# A nanobody against an Immunity 22 family protein

Target, an Immunity 22 family protein from Bacillota: MEKEGVVSLWLGNMESEDFLEDYFSIKYTDDGDSIPSPFIKDFHICMYDIDEDFIEKEFYLKRSDNLEALLTGCSYEEVVIPQMKRFASNTLEMKYNTIIMIYNYEYSGEITNKNENLYEMKYIGAVSYK

Starting nanobody, numbered sequentially along the chain: QVQLQESGGGLVQAGGSLRLSCAASGSIELIFLTGWYRQAPGKEREFVAAILWSGRIYYADSVKGRFTISRDNAKNTVYLQMNSLKPEDTAVYYCAVASYTDPSNTYWGQGTQVTVSS

The predicted pose of the binder on its target:
């Protein structure tokens, strides 16, 4: 749901930065209808609840299990990083090369993990950033 | 729904070549990626190659430089050209697609046997 001052975090592994770009790409049918991105479909996100300008995503060449290292450079990092470390351990159970953050959005869906051959995604949680 | 039919498997000598085909029908405009996977007896299925709707291509390290994936959009067919085949490439090869409408729900073909003799 749209929620001012909240940020939702996913971690993942992608085969490449270009794969991540395709994972977030909107496609249009011959009739001109939009098909939401694979990310939106995977997590059953209502597109009216998000603003695409408030999506931040990063791809790293090396995987890391350090949450702070993965989140360094995100918007409001001085608040977001401490809040996320309190919510989740700074040492993660596995290594990731991808982060996705949606600002002003609280994810409430039941789907928390997607494990596929070319990618995987895990919903971590939501914290206040303001 | 997407339906897939693989063809082109067979018996070949080591060092030889085969070309696999995957013909797609149904809701093909919704395909996000088409991939080739293989499974040898007693082994887990492994990724071989994929081509995305955007045309981007990915290969498993074990086949890079030997295998080439391609797509003919007019025929809705994806190909896997397999060169310099080794006995280790012996497996049932599966075509699979992930769709935009359910990217995690993979549609599989029935598979085609590739046997590489020494």

All structures and effects on binding described here are computed predictions, not measurements.

## Mutant 1

Changing serine 54 to histidine and arginine 56 to asparagine, both in the binder's CDR2, brings a large loss in predicted affinity. In the starting design, Ser54 donates a hydrogen bond to the target's Asp22, while Arg56 forms salt bridges with the target's Asp18, Glu21 and Asp22. The mutant cannot be placed reliably on the target. Disturbing both partners of this acidic patch may be the cause, but the two changes cannot be separated here.

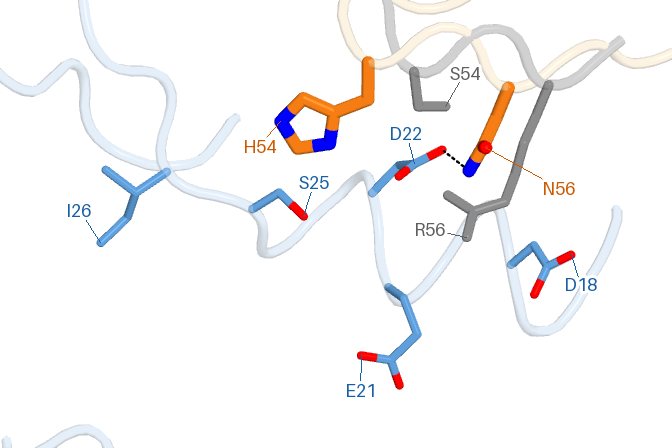
Serine 54 to histidine and arginine 56 to asparagine near the target's Asp18, Glu21 and Asp22, with old side chains gray, new ones orange and target residues blue. Throughout, dashed lines are the polar contacts of just the one model drawn; some don't hold up in repeat predictions, and the text doesn't count them.

## Mutant 2

Carrying phenylalanine 32 to tryptophan in CDR1 and arginine 56 to asparagine in CDR2, the binder is predicted to hold the target more strongly than the starting design does. Phe32 rests on the target's Phe19, Asp22 and Pro38. The larger indole keeps Phe19 and Pro38 and trades the aspartate for Tyr23 and Tyr119, surroundings well suited to an aromatic ring. Asn56 gives up the salt bridges but hydrogen-bonds to Asp22, and the binder's Trp53 leaves the target's Ser25.

Both changes are kept. The result casts suspicion on His54 in the first mutant, although Trp32 could be masking a cost of Asn56.

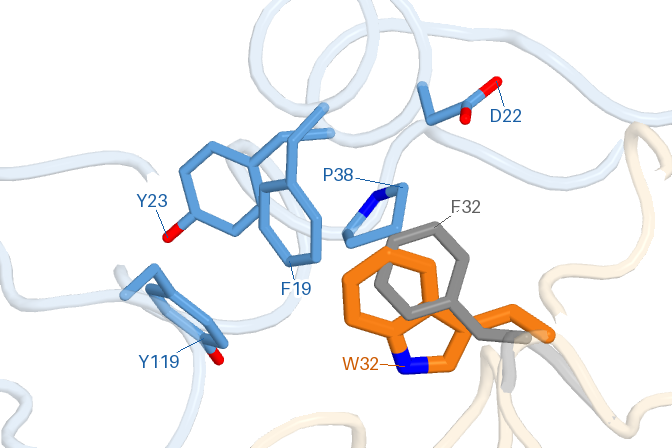
Phenylalanine 32 to tryptophan, with the target's Phe19, Asp22, Tyr23, Pro38 and Tyr119.

## Mutant 3

According to the model, changing tyrosine 100 to arginine and proline 103 to isoleucine in CDR3 likely diminishes binding relative to the best design so far. Tyr100 lies against the target's Lys27, Ile35 and Pro38. Arginine keeps the first two and adds hydrogen bonds to Ser25, but loses Pro38. The binder's Pro103 sits on Pro38 and Lys41, whereas isoleucine only grazes Lys41. The binder's Tyr37 also loses a hydrogen bond to the target's Asn117. The new polar contacts apparently do not repay the lost packing.

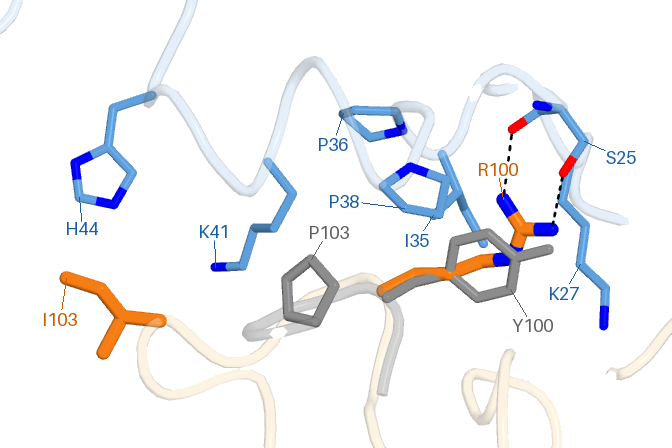
Tyrosine 100 to arginine and proline 103 to isoleucine, with target residues including Ser25, Lys27, Ile35, Pro38 and Lys41.

## Mutant 4

After changing serine 104 to glutamate in CDR3, predicted binding is far worse than that of the best design so far. The serine nestles against the target's Lys114 and hydrogen-bonds to it. Glutamate might seem a natural partner for lysine, yet it merely brushes Lys114 and Ile111. The binder's Pro103 slips off Pro38, and its Tyr37 loses the bond to Asn117. The longer side chain probably fits poorly, and the target's nearby Asp42 and Glu116 may repel it.

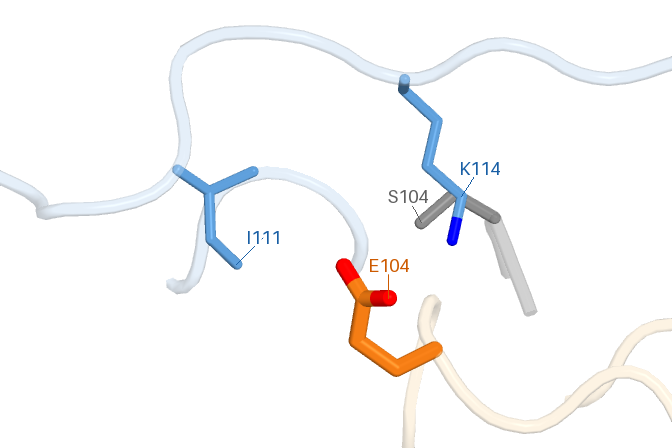
Serine 104 to glutamate beside the target's Ile111 and Lys114, with the old binder laid onto the new pose.

## Mutant 5

The mutant with leucine 52 to threonine and tyrosine 58 to glutamine, both in CDR2, shows a steep drop in computed affinity. Leu52 covers the target's Phe19 and Asp22. Tyr58 packs against Glu15 and Phe19 and hydrogen-bonds to Ser16 and the Phe19 backbone. No dependable binding geometry emerges for the mutant, plausibly because two smaller, more polar residues leave Phe19 poorly covered.

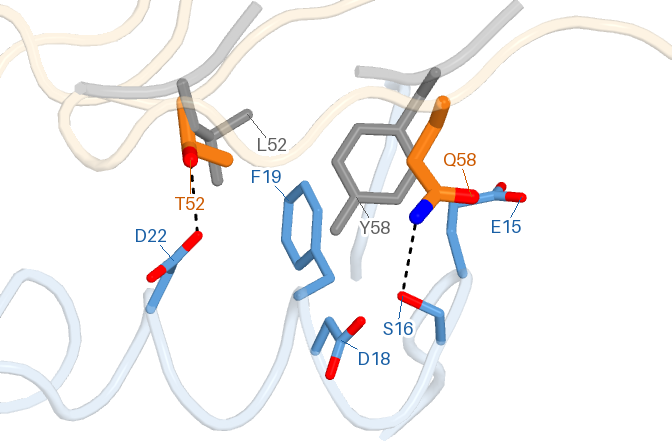
Leucine 52 to threonine and tyrosine 58 to glutamine, with the target's Glu15, Ser16, Asp18, Phe19 and Asp22.

## Mutant 6

Changing threonine 106 to tyrosine in CDR3 renders the binder more potent in the prediction. The threonine has no lasting contact with the target, and the tyrosine only just reaches the target's Glu116. So light a touch does not explain the gain, and an effect on the shape of the loop is only a guess. Tyr106 joins Trp32 and Asn56 in the best design so far.

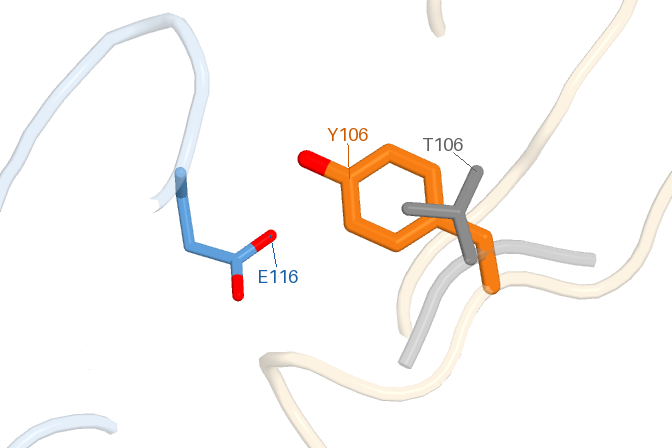
Threonine 106 to tyrosine, next to the target's Glu116.

## Mutant 7

Changing serine 54 to lysine in CDR2 gives a loss in predicted affinity. Despite its positive charge, the lysine forms no salt bridge with the target's Asp22. It bonds to Ser25 instead, and the serine's hydrogen bond to Asp22 disappears. Together with the earlier histidine mutant, this suggests that a short side chain is best placed to meet the aspartate.

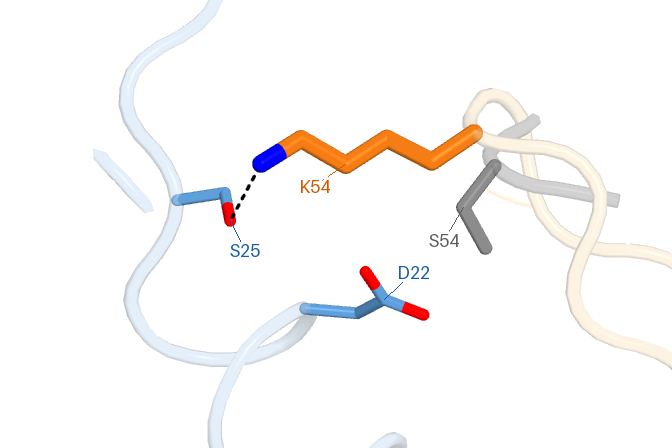
Serine 54 to lysine, with the target's Asp22 and Ser25.

## Mutant 8

With leucine 52 to lysine in CDR2 and serine 104 to arginine in CDR3, the modelled interaction is much weaker than that of the best design so far. The first change puts a charge where leucine covers the target's Phe19. The second removes a hydroxyl that, in the current design, bonds to both Asp42 and Lys114 of the target. The model finds no convincing complex, and either change could be responsible.

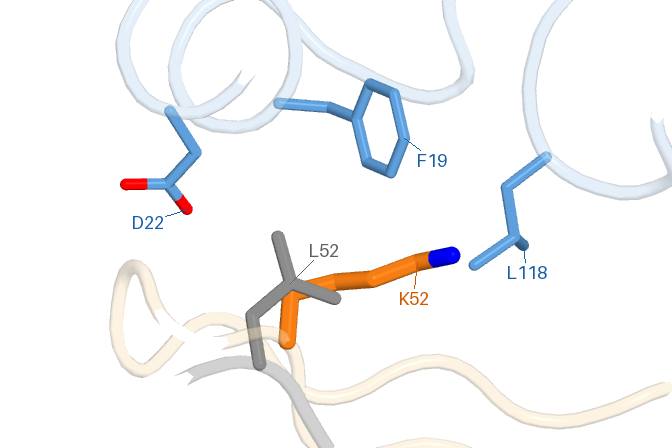
Leucine 52 to lysine near the target's Phe19, Asp22 and Leu118, with the mutant laid onto the earlier design's pose.

## Mutant 9

Changing tyrosine 100 to lysine in CDR3 likely weakens binding severely, the model indicates. Of the tyrosine's three target partners, Lys27, Ile35 and Pro38, only Ile35 remains. This single change isolates the value of Tyr100. A broad, flat ring can presumably span these residues as a thin, flexible chain cannot, and a positive charge may also sit badly near Lys27.

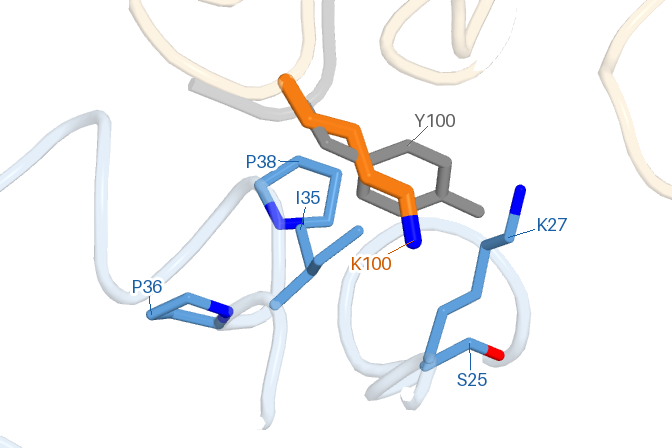
Tyrosine 100 to lysine, with target residues including Lys27, Ile35 and Pro38.

## Mutant 10

Following tyrosine 58 to asparagine in CDR2 and tyrosine 106 to methionine in CDR3, computed binding falls far below that of the best design so far. Tyr58 by now touches the target's Leu118 as well as Glu15 and Phe19, and still makes both hydrogen bonds. Asparagine is probably too short to do all this, and no credible pose results. Tyr106 contacts little, but its earlier benefit means that its loss may also matter.

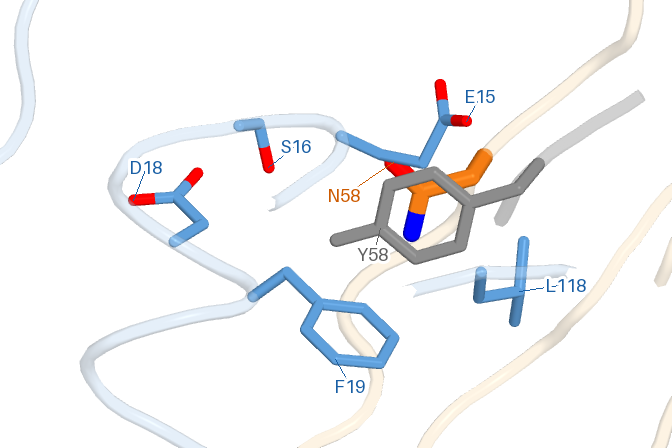
Tyrosine 58 to asparagine, with the target's Glu15, Ser16, Asp18, Phe19 and Leu118.

## Mutant 11

Tyrosine 58 to arginine in CDR2, combined with threonine 101 to histidine in CDR3, causes a large fall in expected affinity. The binder's Thr101 only skims the target's Lys41, so most of the contacts at stake belong to Tyr58. Arginine offers length and a charge complementary to the target's Glu15, but lacks the phenol ring that lies against Phe19 and Leu118. The mutant's placement is too uncertain to read new contacts, and the histidine may share the blame.

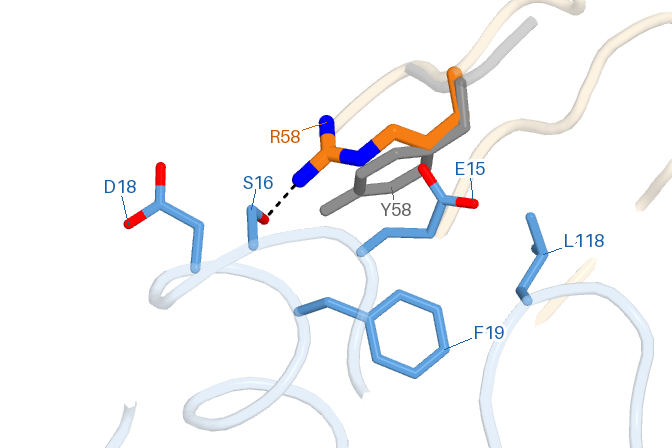
Tyrosine 58 to arginine, with the target's Glu15, Ser16, Asp18, Phe19 and Leu118.

## Mutant 12

Changing isoleucine 57 to threonine in CDR2 leaves the binder about as potent as the best design so far in the prediction. Neither side chain makes persistent contact with the target. Neighbors in an extended strand tend to point in opposite directions, which may be why position 57 is tolerant although Asn56 and Tyr58 both engage the target. Ile57 stays.

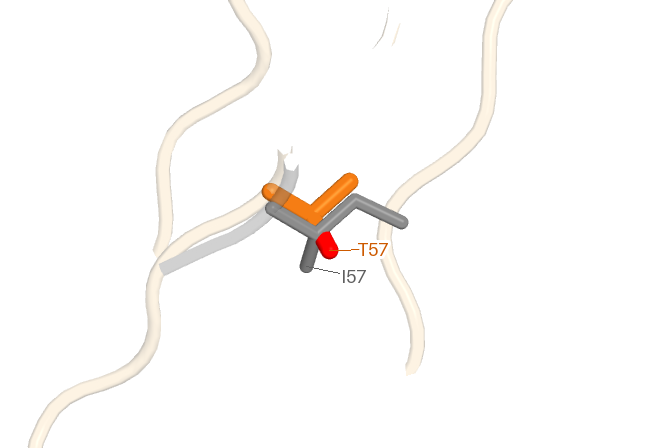
Isoleucine 57 to threonine, with no target residue close enough to be drawn.

## Mutant 13

Changing tyrosine 100 to aspartate and proline 103 to phenylalanine in CDR3 produces a large predicted loss of affinity. Asp100 gains a salt bridge and a backbone hydrogen bond with the target's Lys41, but abandons Lys27, Ile35 and Pro38. Phe103 keeps the proline's contacts with Lys41 and Asp42, yet also lets go of Pro38.

Elsewhere, the binder's Tyr106 gains a hydrogen bond to Glu116, while its Trp32 leaves Tyr23 and its Tyr58 and Ser104 each lose a hydrogen bond. The new polar pairings seem poor compensation for such widespread loosening.

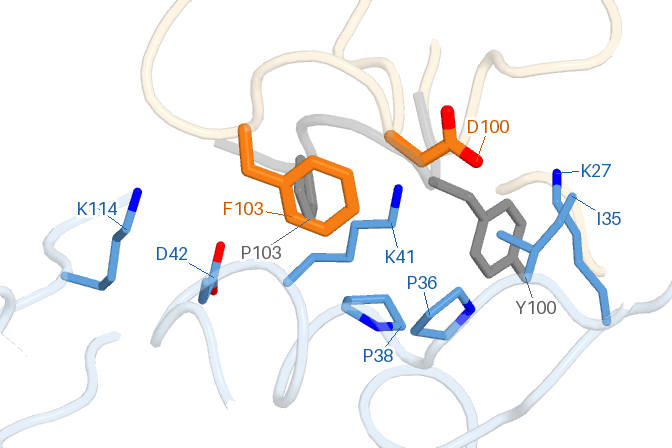
Tyrosine 100 to aspartate and proline 103 to phenylalanine, with target residues including Lys27, Ile35, Pro38, Lys41 and Asp42.

## Mutant 14

Bearing leucine 52 to tyrosine in CDR2 and serine 104 to arginine in CDR3, the binder is modelled to interact far more weakly than the best design so far. It settles into no trustworthy pose. Tyrosine may crowd the space leucine fills against the target's Phe19 and Asp22, and arginine may be too large for the serine's place among Asp42, Lys114 and Glu116. Because Arg104 also occurs in mutant 8, it could account for both results.

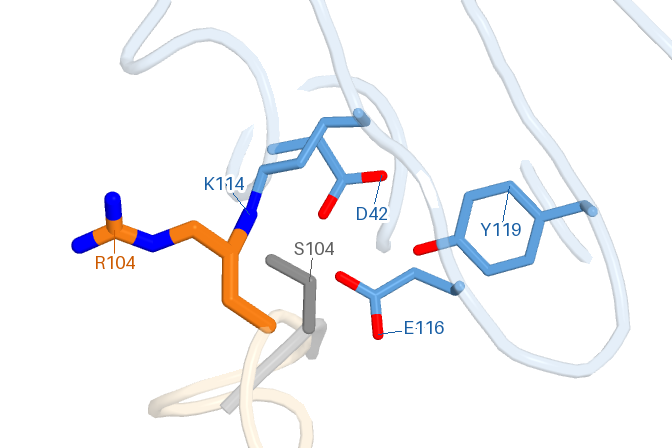
Serine 104 to arginine, with the target's Asp42, Lys114, Glu116 and Tyr119.

## Mutant 15

By the model's account, glutamate 29 to serine in CDR1 with tyrosine 58 to valine in CDR2 likely reduces binding greatly. Ser29 removes a negative charge close to the target's Asp30 but makes no stable contact. Val58 retains only Glu15, losing Phe19, Leu118 and both hydrogen bonds. The binder's Leu33 and Tyr37 pick up contacts with Leu118 and Asn117 respectively, while its Phe47 leaves Asn117. Position 58 is the likelier cause, as neither polar, charged nor small nonpolar replacements have matched tyrosine, though each came with a second change.

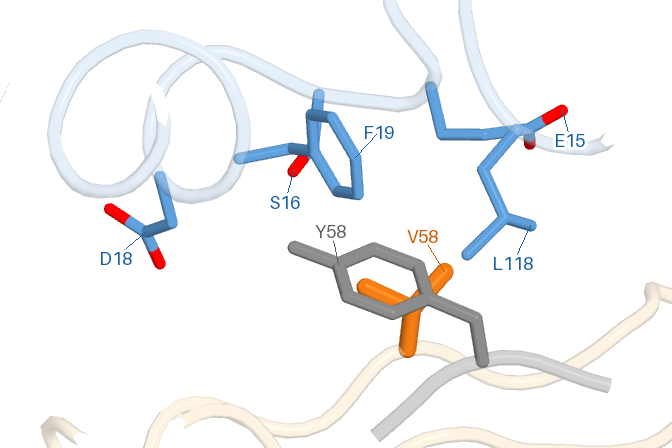
Tyrosine 58 to valine, with the target's Glu15, Ser16, Asp18, Phe19 and Leu118.

## Mutant 16

After glutamate 29 to aspartate in CDR1 and tryptophan 53 to aspartate in CDR2, predicted binding is better than that of the best design so far. Both new residues engage the target's Lys27. Trp53 simply leans on it, whereas Asp53 forms a salt bridge. Asp29 remains near the like-charged Asp30 but adds a backbone hydrogen bond to Lys27, and the binder's Thr101 comes to rest on Ile35.

Pairing the lysine's charge while Tyr100 still packs against it is a plausible source of the gain, although neither change is tested alone. Both are carried forward.

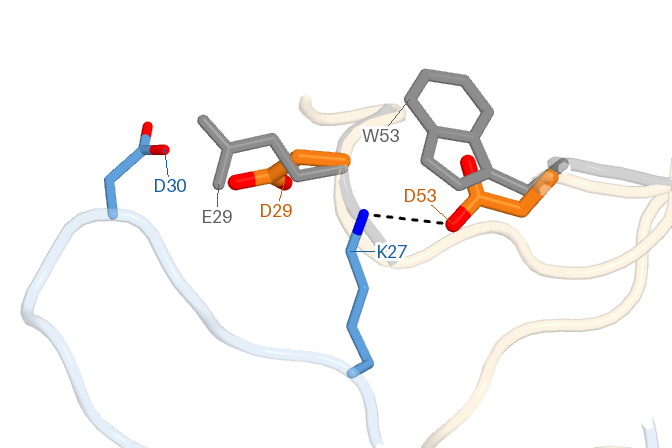
Glutamate 29 to aspartate and tryptophan 53 to aspartate, with the target's Lys27 and Asp30.

## Mutant 17

The mutant with leucine 33 to methionine in CDR1 and alanine 98 to glycine in CDR3 shows essentially no change in computed affinity. Leu33 hardly reaches the target's Leu118, while methionine packs against both Leu118 and Phe19. Position 98 makes no regular contact in either form. The binder's Thr101 and Ser104 lose their packing on Ile35 and Lys114 respectively, which may cancel any benefit. Neither change is kept.

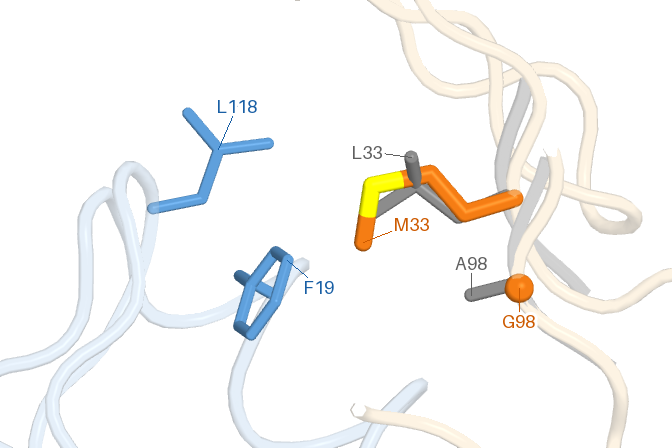
Leucine 33 to methionine and alanine 98 to glycine, with the target's Phe19 and Leu118.

## The final design

The best design overall is mutant 16: QVQLQESGGGLVQAGGSLRLSCAASGSIDLIWLTGWYRQAPGKEREFVAAILDSGNIYYADSVKGRFTISRDNAKNTVYLQMNSLKPEDTAVYYCAVASYTDPSNYYWGQGTQVTVSS

It differs from the start by Asp29, Trp32, Asp53, Asn56 and Tyr106. Its predicted binding is far better, and its interface is modelled with confidence.

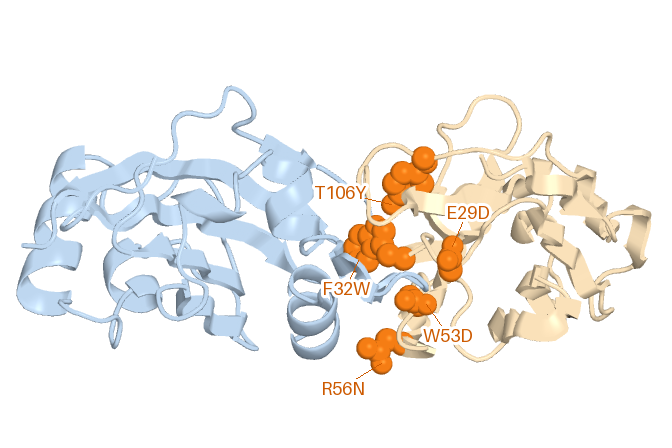
The whole final complex, with the target pale blue, the binder pale orange and the side chains that differ from the start as orange spheres.

## What this target asks of a binder

The predictions favor nonpolar and aromatic cover around the target's Phe19 and Pro38. The binder supplies it through tryptophan at 32, leucine at 52, proline at 103 and tyrosines at 58 and 100, with Tyr58 also making two hydrogen bonds. The evidence is most direct for Tyr100, since the others change only in pairs. Framework residues Tyr37 and Phe47, never varied, extend the contact over the target's Asn117 and Leu118.

At the charged sites, the predictions favor short polar side chains: Ser54 and Asn56 for the target's Asp22, Ser104 for its Asp42 and Lys114, and Asp29 and Asp53 for its Lys27. Tyrosine is preferred to threonine at binder position 106 for reasons the contacts leave unclear, while positions 33, 57 and 98 tolerate the modest changes tried.

The predictions argue against giving up the tyrosines at 58 and 100 and against putting long charged side chains at 54 or 104. An opposite charge nearby is not reason enough for a change: new salt bridges and hydrogen bonds accompany predicted gains here only when the packing around Phe19 and Pro38 is preserved.